# Side-chain replacements in a minibinder against a Sigma-70 family sigma factor

The target is an RNA polymerase sigma factor of the Sigma-70 family from Spirosomataceae, possibly a single domain of the protein.

Target sequence: MEPFNDQATDELLIWRAFKSGDEAAFGEIYRTQVQGLLNYGNKINPDRQQVQDSVQDLFIELWNSRERLKDTSSVKFYLFRSLRNKLSKLSRPDHSFPLDNAYDTLSDPSVTFYIFDHEIEAERIERLQKTILKLSRRQQEAINLRYFHDFSNDEIAEIMGLNYQSACKLIYSGLKFLKENVKLFTFIMLLLR

Starting minibinder, 63 residues: SPREDVLKLYEENKGDPEGFLKAFKELYKEYIKEGASEEEIFELGLTYAFKYKQMREEIRRAQ

Folding the sequences together gives this model.
């Protein structure tokens, strides 16, 4: 009989240990979160060094302020919101990157894919990526947060500094565009063969 | 929900894109059998596409 995994409870326990000065808990937070933060930061800020420095500063500030932080059941949400705020201060008023730059991390240079089905799946995912590039920058960010980073619409609104209805509109309009312009349904139907 | 169901398969098949694909095919068939709406099917596929890409990136970075 396997115990159910309570992710929210586990994150709260790690968070409280970290706040109490547990360096192993802090290391666990760093190890589990750093790649997601870099991925997100690089998507919204073209200066990779600035993103790396901001993520590093975020963790230094996190450690130094640990005793003053409120409890959270979502360490990931706290860190993403904090990073977004930090990067926004650096990137004023720059919300519009060159279009090509927005999805370079999804395009993967020189990645070794699985050999079977590799060719077909890569082509379909690449077509989805090209269609995503036609969305507005804010639509792309919102969809990335929802589907790549698994945030709720409420969390996305908080991360992006939007009211809830604005975040929902970005997501809904982005999804509508994708449904109309990506043959994703056809892609899935081919997988069923 | 479609998103939560795909996330469960992603966690169960970490490091195994082939297994993830096979499990997703079975999940998709179940949704079709149960008469899922077009919206549910689209969310299922979109979540799969993003998580598959994420799984491939994780494997690449571990090399």
């Amino acid at each position: 009989m396997e115990p159910f995994n309570d992710q929210a409870t586990d994150e709260l326990l790690i968070w409280r240990a970290f706040k109490s000065g547990d360096e192993a808990a802090f290391g666990e937070i760093y190890r589990t979160q750093v790649q997601g933060l870099l991925n997100y930061g690089n998507k919204i800020n073209p200066d990779r060094q600035q993103v790396q420095d901001s993520v590093q500063d975020l963790f230094i500030e996190l450690w130094n302020s640990r005793e003053r932080l409120k409890d959270t059941s979502s360490v990931k949400f706290y860190l993403f919101r904090s990073l977004r705020n930090k990067l926004s201060k650096l990137s004023r008023p720059d919300h519009s990157f060159p279009l090509d730059n927005a999805y370079d991390t999804l395009s993967d240079p020189s990645v070794t894919f699985y050999i079977f089905d590799h060719e077909i799946e890569a082509e379909r995912i690449e077509r989805l990526q090209k269609t995503i590039l036609k969305l507005s920058r804010r639509q792309q960010e919102a969809i990335n947060l929802r589907y790549f980073h698994d945030f709720s619409n409420d969390e996305i609104a908080e991360i992006m500094g939007l009211n809830y209805q604005s975040a929902c509109k970005l997501i809904y309009s982005g999804l509508k565009f994708l449904k109309e312009n990506v043959k994703l349904f056809t892609f899935i139907m081919l997988l069923l063969r | 929900s479609p998103r939560e169901d795909v996330l469960k398969l992603y966690e169960e098949n970490k490091g195994d894109p082939e297994g993830f694909l096979k499990a997703f095919k079975e999940l998709y068939k179940e949704y079709i059998k149960e008469g899922a709406s077009e919206e549910e099917i689209f969310e299922l596929g979109l979540t799969y596409a993003f998580k598959y890409k994420q799984m491939r990136e994780e494997i690449r970075r571990a090399q």

The site combines a hydrophobic surface, including target Leu128, Ile132, Ile143, Tyr147, Phe148 and Leu178, with charged residues such as Arg146, Asp150 and Lys179. The binder meets it mainly through helix 3, with further contacts from helices 1 and 2.

All structures here are predictions, and every change in binding is computed from them rather than measured. Each candidate is built on the best design so far, the incumbent, and compared with it.

## Lys51 to Gln

Replacing Lys51 with Gln in helix 3 is predicted to be harmful. The lysine forms a salt bridge with target Asp150 and a hydrogen bond to the backbone of target Phe148. The candidate cannot be placed reliably, but neutral glutamine cannot form that salt bridge, which is a likely cost. Lys51 stays.

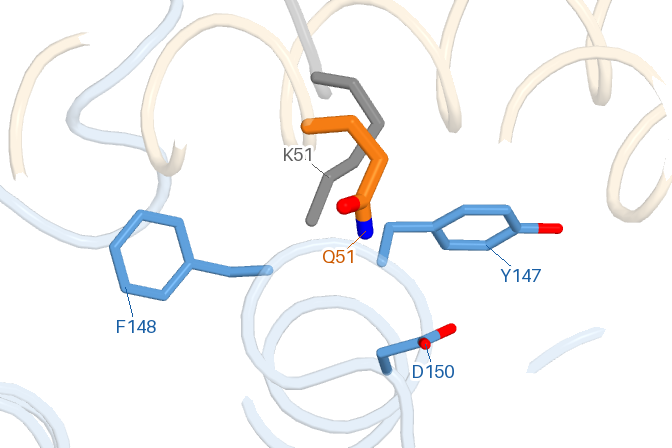
Lys51 to Gln, with the old side chain in gray, the new one in orange, and target Tyr147, Phe148 and Asp150 in blue. Only one of the repeated predictions is pictured each time, with dashes for its possible hydrogen bonds; a bond that most other predictions lack is treated as absent in the text.

## Ile41 to Leu

With Ile41 changed to Leu in helix 3, computed binding goes up. Isoleucine only grazes target Ile188, leucine has no consistent partner, and binder Phe24 loses its contact with target Leu191. The contacts do not explain the gain, though leucine's greater preference for helices may contribute. This candidate becomes the incumbent.

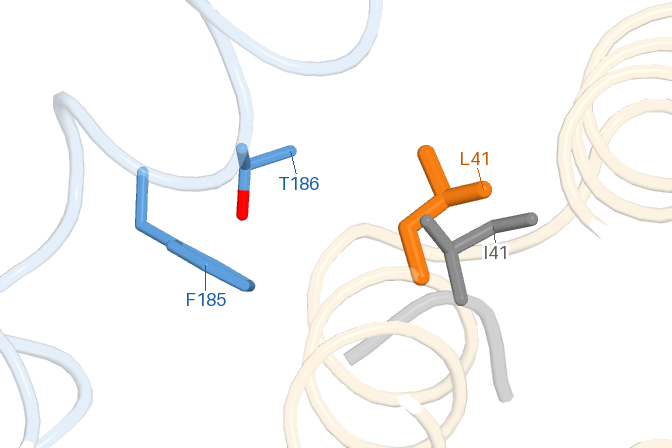
Ile41 to Leu, shown with target Phe185 and Thr186.

## Lys25 to Tyr

The predicted effect of Lys25 to Tyr in helix 2 is negative. Lysine rests against target Leu192, while tyrosine also reaches Phe116 and Ile188. The binder shifts, and its Phe42 picks up target Phe185. The added contacts may come at the price of a poorer overall fit, and the replacement is dropped.

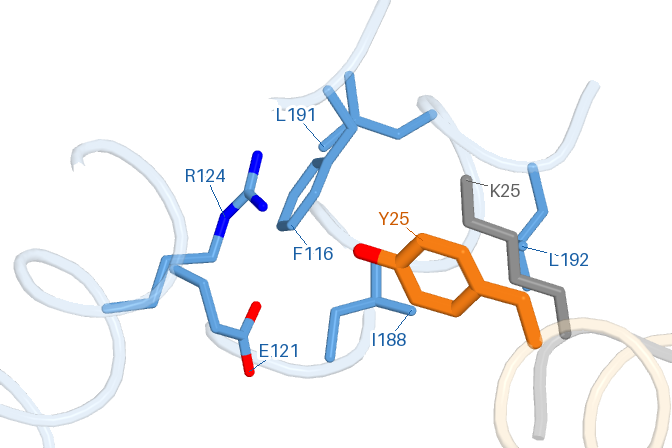
Lys25 to Tyr, shown with target Phe116, Glu121, Arg124, Ile188, Leu191 and Leu192.

## Ala49 to Gly

Computed binding goes down sharply when Ala49 becomes Gly. Alanine makes only glancing contact with target Ile125 and Leu128, and the candidate has no dependable modelled position. Since glycine tends to destabilize helices, the loss may reflect a looser helix 3 more than missing contact. Ala49 is retained.

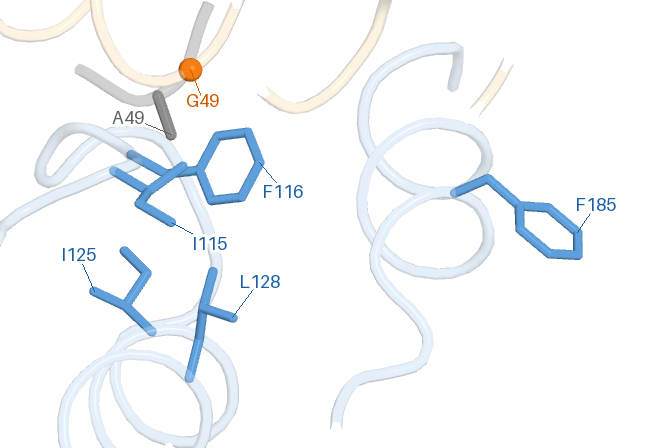
Ala49 to Gly, with target Ile115, Phe116, Ile125, Leu128 and Phe185.

## Arg3 to Glu and Tyr28 to Ile

Together, Arg3 to Glu in helix 1 and Tyr28 to Ile in helix 2 are predicted to be harmful. In the incumbent, Arg3 lies against target Arg146 and Tyr147 and hydrogen bonds to the Arg146 backbone, despite the like charges. Binder Tyr28 contacts target Met189.

Glutamate would remove the repulsion, but its side chain cannot donate that hydrogen bond, and isoleucine has less reach than tyrosine. The candidate's placement is uncertain and neither replacement can be singled out. Both are discarded.

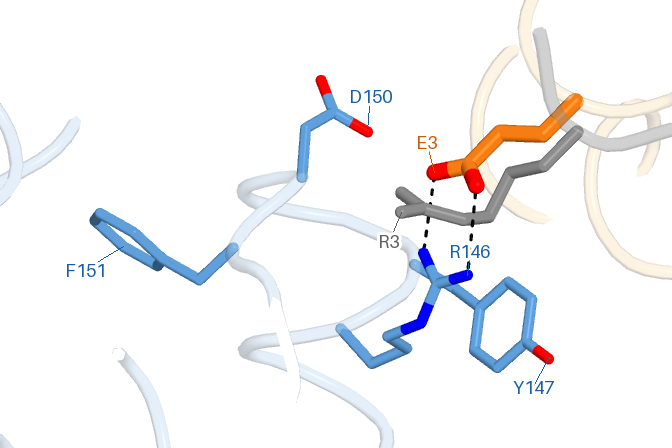
Arg3 to Glu, with target Arg146, Tyr147, Asp150 and Phe151.

## Phe50 to Tyr

Phe50 to Tyr in helix 3 has a strongly negative predicted effect. The phenylalanine ring nestles among target Ile132, Ile143, Tyr147 and Phe148. No trustworthy arrangement emerges for tyrosine, but its hydroxyl would plausibly crowd this hydrophobic patch or be buried without a partner. The incumbent stands.

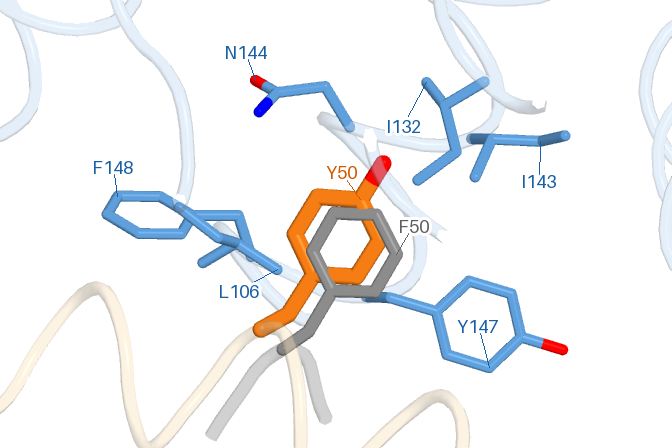
Phe50 to Tyr, with target Leu106, Ile132, Ile143, Asn144, Tyr147 and Phe148.

## Leu21 to Ser

Changing Leu21 to Ser in helix 2 is predicted to be harmless, leaving computed binding about level. Leucine just brushes target His118 and Glu121, and serine makes no lasting contact, so there seems to be little to lose. The incumbent keeps Leu21.

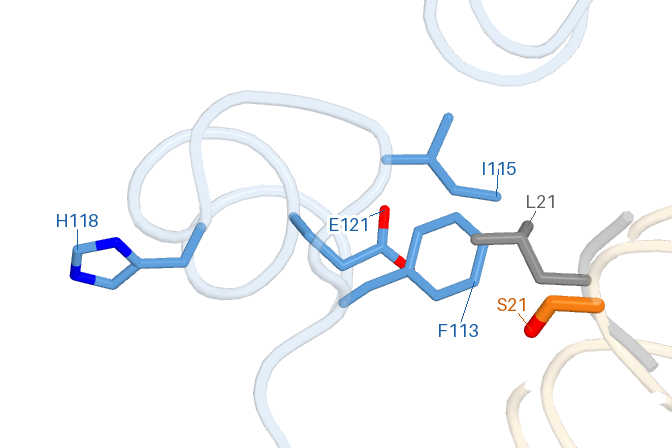
Leu21 to Ser, with target Phe113, Ile115, His118 and Glu121.

## Phe42 to Gln and Lys53 to Tyr

Pairing Phe42 to Gln with Lys53 to Tyr, both in helix 3, sends computed binding far down. Phe42 sits against target Leu178 and Lys179, whereas Lys53 scarcely reaches target Gln129. The new contacts cannot be assigned with confidence. Losing the Phe42 ring is a plausible cause, but this candidate does not separate the replacements, and neither is kept.

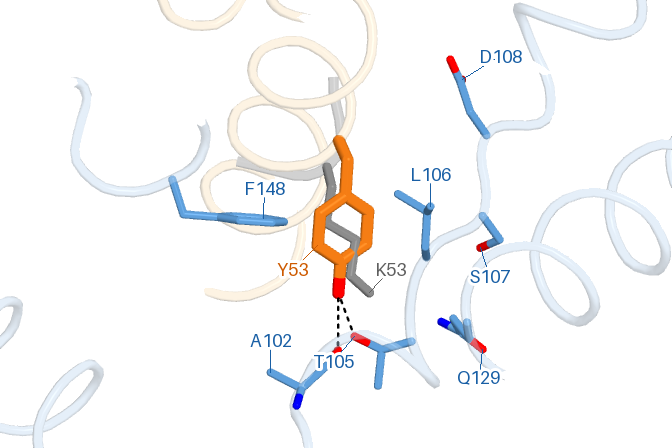
Lys53 to Tyr, with target residues including Thr105, Leu106, Asp108, Gln129 and Phe148.

## Lys25 to Ile

For Lys25 to Ile, the predicted effect is negative. Lysine's contact with target Leu192 gives way to a complex too uncertain to interpret. Both tyrosine and isoleucine fare worse here, suggesting that a flexible, charged side chain suits this helix 2 position better than a hydrophobic one. Lys25 remains.

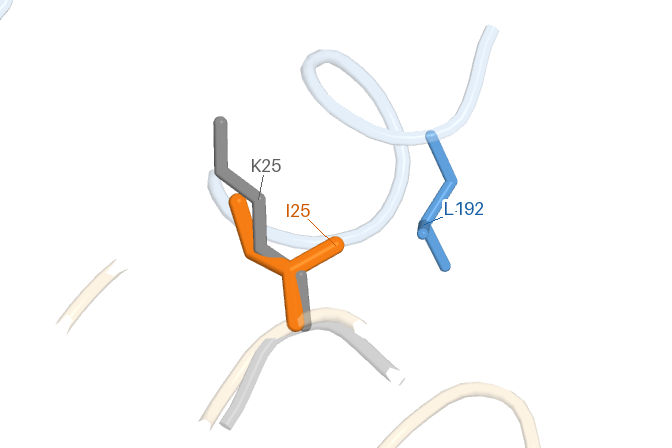
Lys25 to Ile, shown with target Leu192.

## Phe42 to Tyr

Replacing Phe42 with Tyr is predicted to be very harmful. The original ring leans on target Leu178 and Lys179, while the candidate finds no well-defined position. Only a hydroxyl is added, so an aromatic ring alone appears insufficient, and the extra polarity or length may be the obstacle. Phe42 stays.

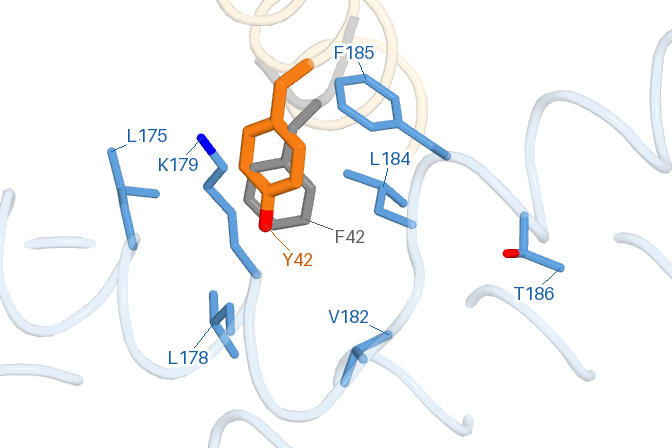
Phe42 to Tyr, with target residues including Leu175, Leu178, Lys179 and Phe185.

## Leu41 to His

Computed binding goes down with Leu41 changed to His. Neither side chain holds a stable contact with the target, so the interface offers no direct explanation. Histidine, like isoleucine, favors helices less than leucine does, which would fit a role in supporting the binder's fold. Leu41 is kept.

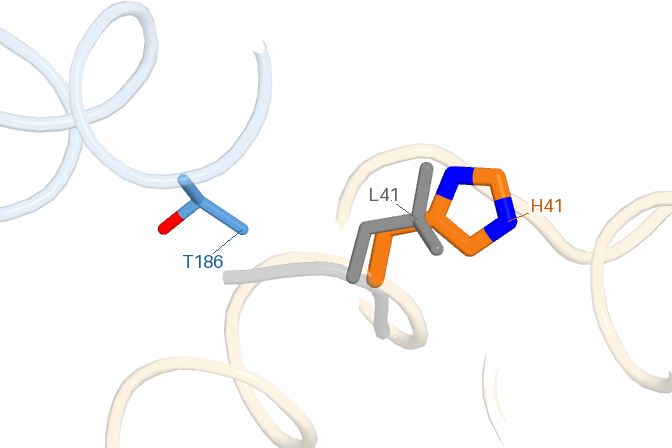
Leu41 to His, shown with target Thr186.

## Leu7 to Lys

Leu7 to Lys in helix 1 has a strongly positive predicted effect. Both side chains lie against target Asp150. Lysine probably suits that acidic neighbor better, although no salt bridge is modelled between them. Elsewhere, binder Arg3 gains a hydrogen bond to the backbone of target Phe151, and binder Arg61 gains one to target Gln35. This candidate is the new incumbent, carrying Lys7 and Leu41.

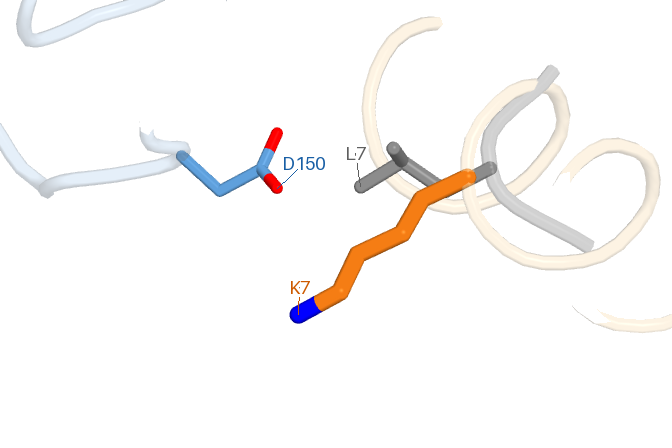
Leu7 to Lys, shown with target Asp150.

## Glu43 to Leu

When Glu43 in helix 3 becomes Leu, computed binding goes down steeply. Glutamate forms a salt bridge with target Arg146 and both touches and hydrogen bonds to target Tyr147. Leucine can make neither polar interaction and contacts target Leu175 instead. The binder shifts, and its Arg3 loses the hydrogen bonds to the target backbone at Arg146 and Phe151. Glu43 thus appears to help position the binder, and it is retained.

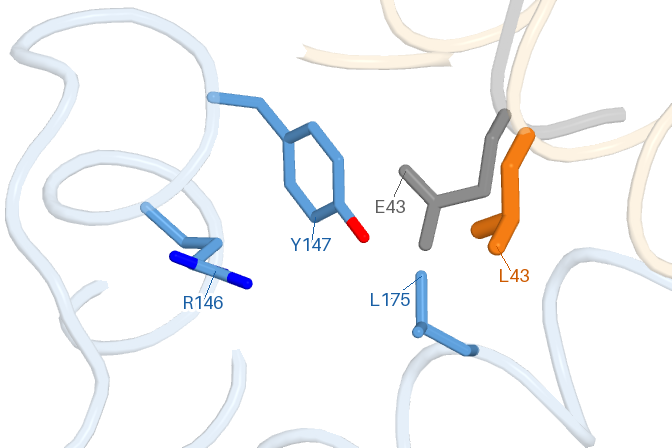
Glu43 to Leu, with target Arg146, Tyr147 and Leu175.

## Thr47 to Tyr

Thr47 to Tyr in helix 3 is predicted to be highly harmful. Threonine only skims target Tyr147 and tyrosine meets it more fully, but binder Arg3 loses its packing and backbone hydrogen bond with target Arg146. The large ring may displace Arg3, at a cost that outweighs separating the like charges. The incumbent is unchanged.

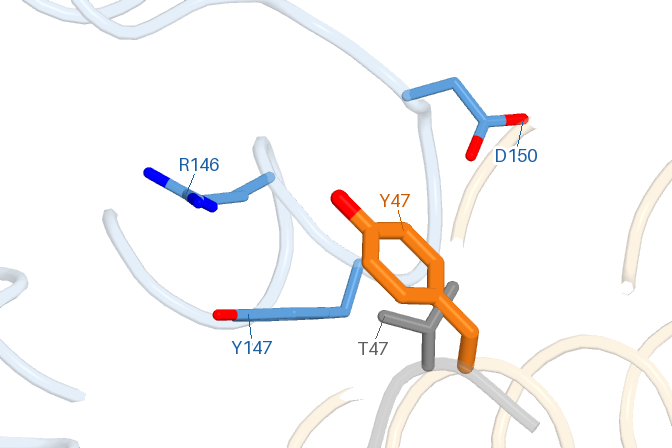
Thr47 to Tyr, with target Arg146, Tyr147 and Asp150.

## Phe42 to Thr

The predicted effect of Phe42 to Thr is large and negative. Threonine still touches target Lys179 but loses Leu178. A small, polar side chain presumably cannot cover the hydrophobic surface that the ring does, and the replacement is dropped.

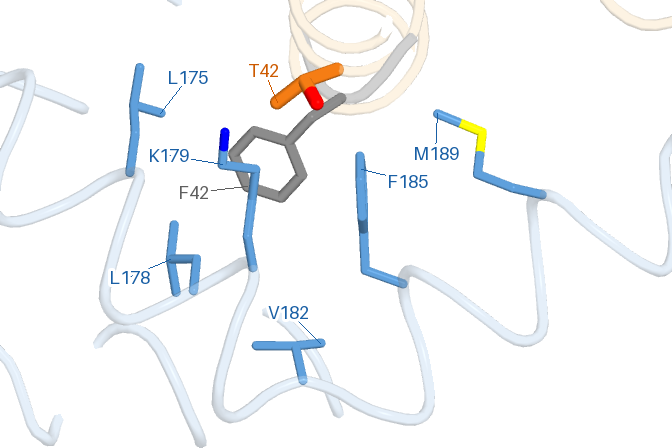
Phe42 to Thr, with target Leu175, Leu178, Lys179, Val182, Phe185 and Met189.

## Phe42 to Asp

With Phe42 replaced by Asp, computed binding goes down by a wide margin. Aspartate stays against target Lys179 and forms a salt bridge with it, while binder Tyr48 gains packing and a hydrogen bond with target Glu121. Contact with target Leu178 is lost, however, and the polar gains apparently cannot substitute for nonpolar packing. Phe42 remains in the incumbent.

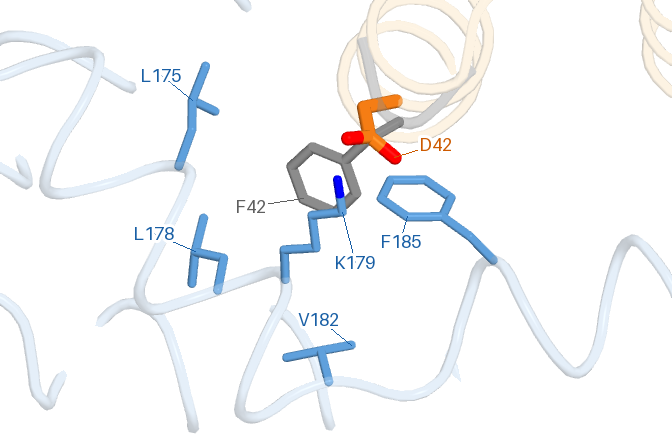
Phe42 to Asp, with target Leu175, Leu178, Lys179, Val182 and Phe185.

## Arg56 to Met and Glu57 to Leu

Combining Arg56 to Met with Glu57 to Leu in helix 3 is predicted to be helpful. Position 56 trades faint contact with target Asp117 and Ala122 for faint contact with Leu106. Glu57 hardly reaches target Asn39 and Phe148, whereas Leu57 settles against the Phe148 ring. That hydrophobic contact is a reasonable explanation, but the gain belongs to the pair, and both are carried forward.

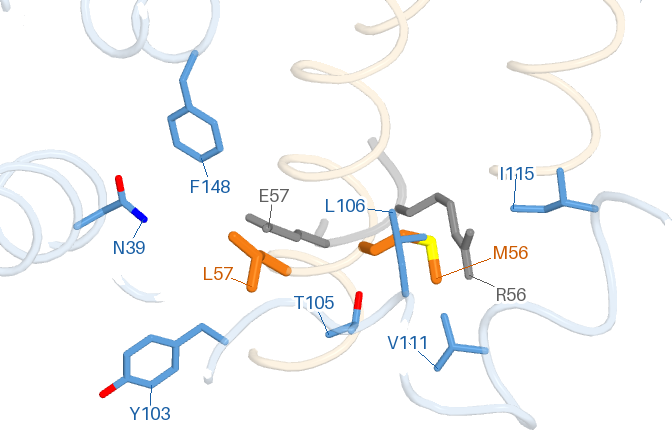
Arg56 to Met and Glu57 to Leu, with target residues including Asn39, Leu106 and Phe148.

## The resulting design

The best design overall carries Leu7 to Lys, Ile41 to Leu, Arg56 to Met and Glu57 to Leu. Its predicted binding is far better than that of the start, and its interface is modelled with confidence.

Final sequence: SPREDVKKLYEENKGDPEGFLKAFKELYKEYIKEGASEEELFELGLTYAFKYKQMMLEIRRAQ

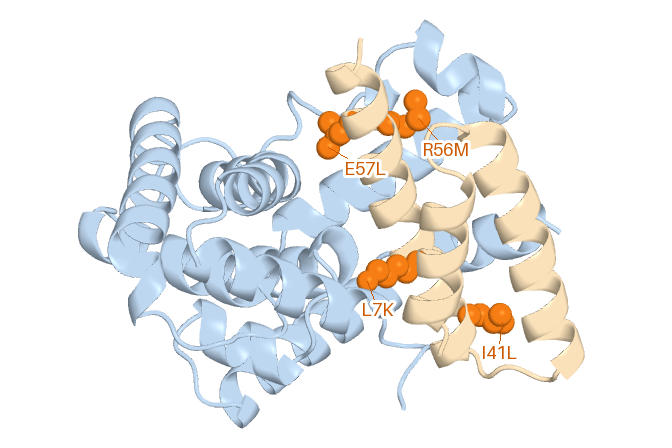
The whole final complex, with the target in pale blue, the binder in pale orange and the side chains that differ from the start as orange spheres.

## What this target wants from a binder

The predictions favor a nonpolar face on helix 3. Binder Phe42 covers target Leu178, Lys179 and Phe185, and binder Phe50 fits among target Ile132, Ile143, Tyr147 and Phe148. Binder Leu46, which is never varied, lies between them. Met56 and Leu57 are favored as a pair, with the leucine extending this face along target Phe148.

Beside that face, the predictions favor complementary charge: an acid at binder position 43 for target Arg146, and lysines at 7 and 51 near target Asp150. They also prefer the helix-friendly Leu41 and Ala49 in the binder, despite little direct contact.

The predictions argue against polar replacements at binder position 42, even a single added hydroxyl at 42 or 50, glycine at 49, a bulky ring at 47, and tyrosine or isoleucine at 25. Extra contacts alone are a poor guide, since computed binding can go down when they come with a shifted binder or the loss of an existing interaction.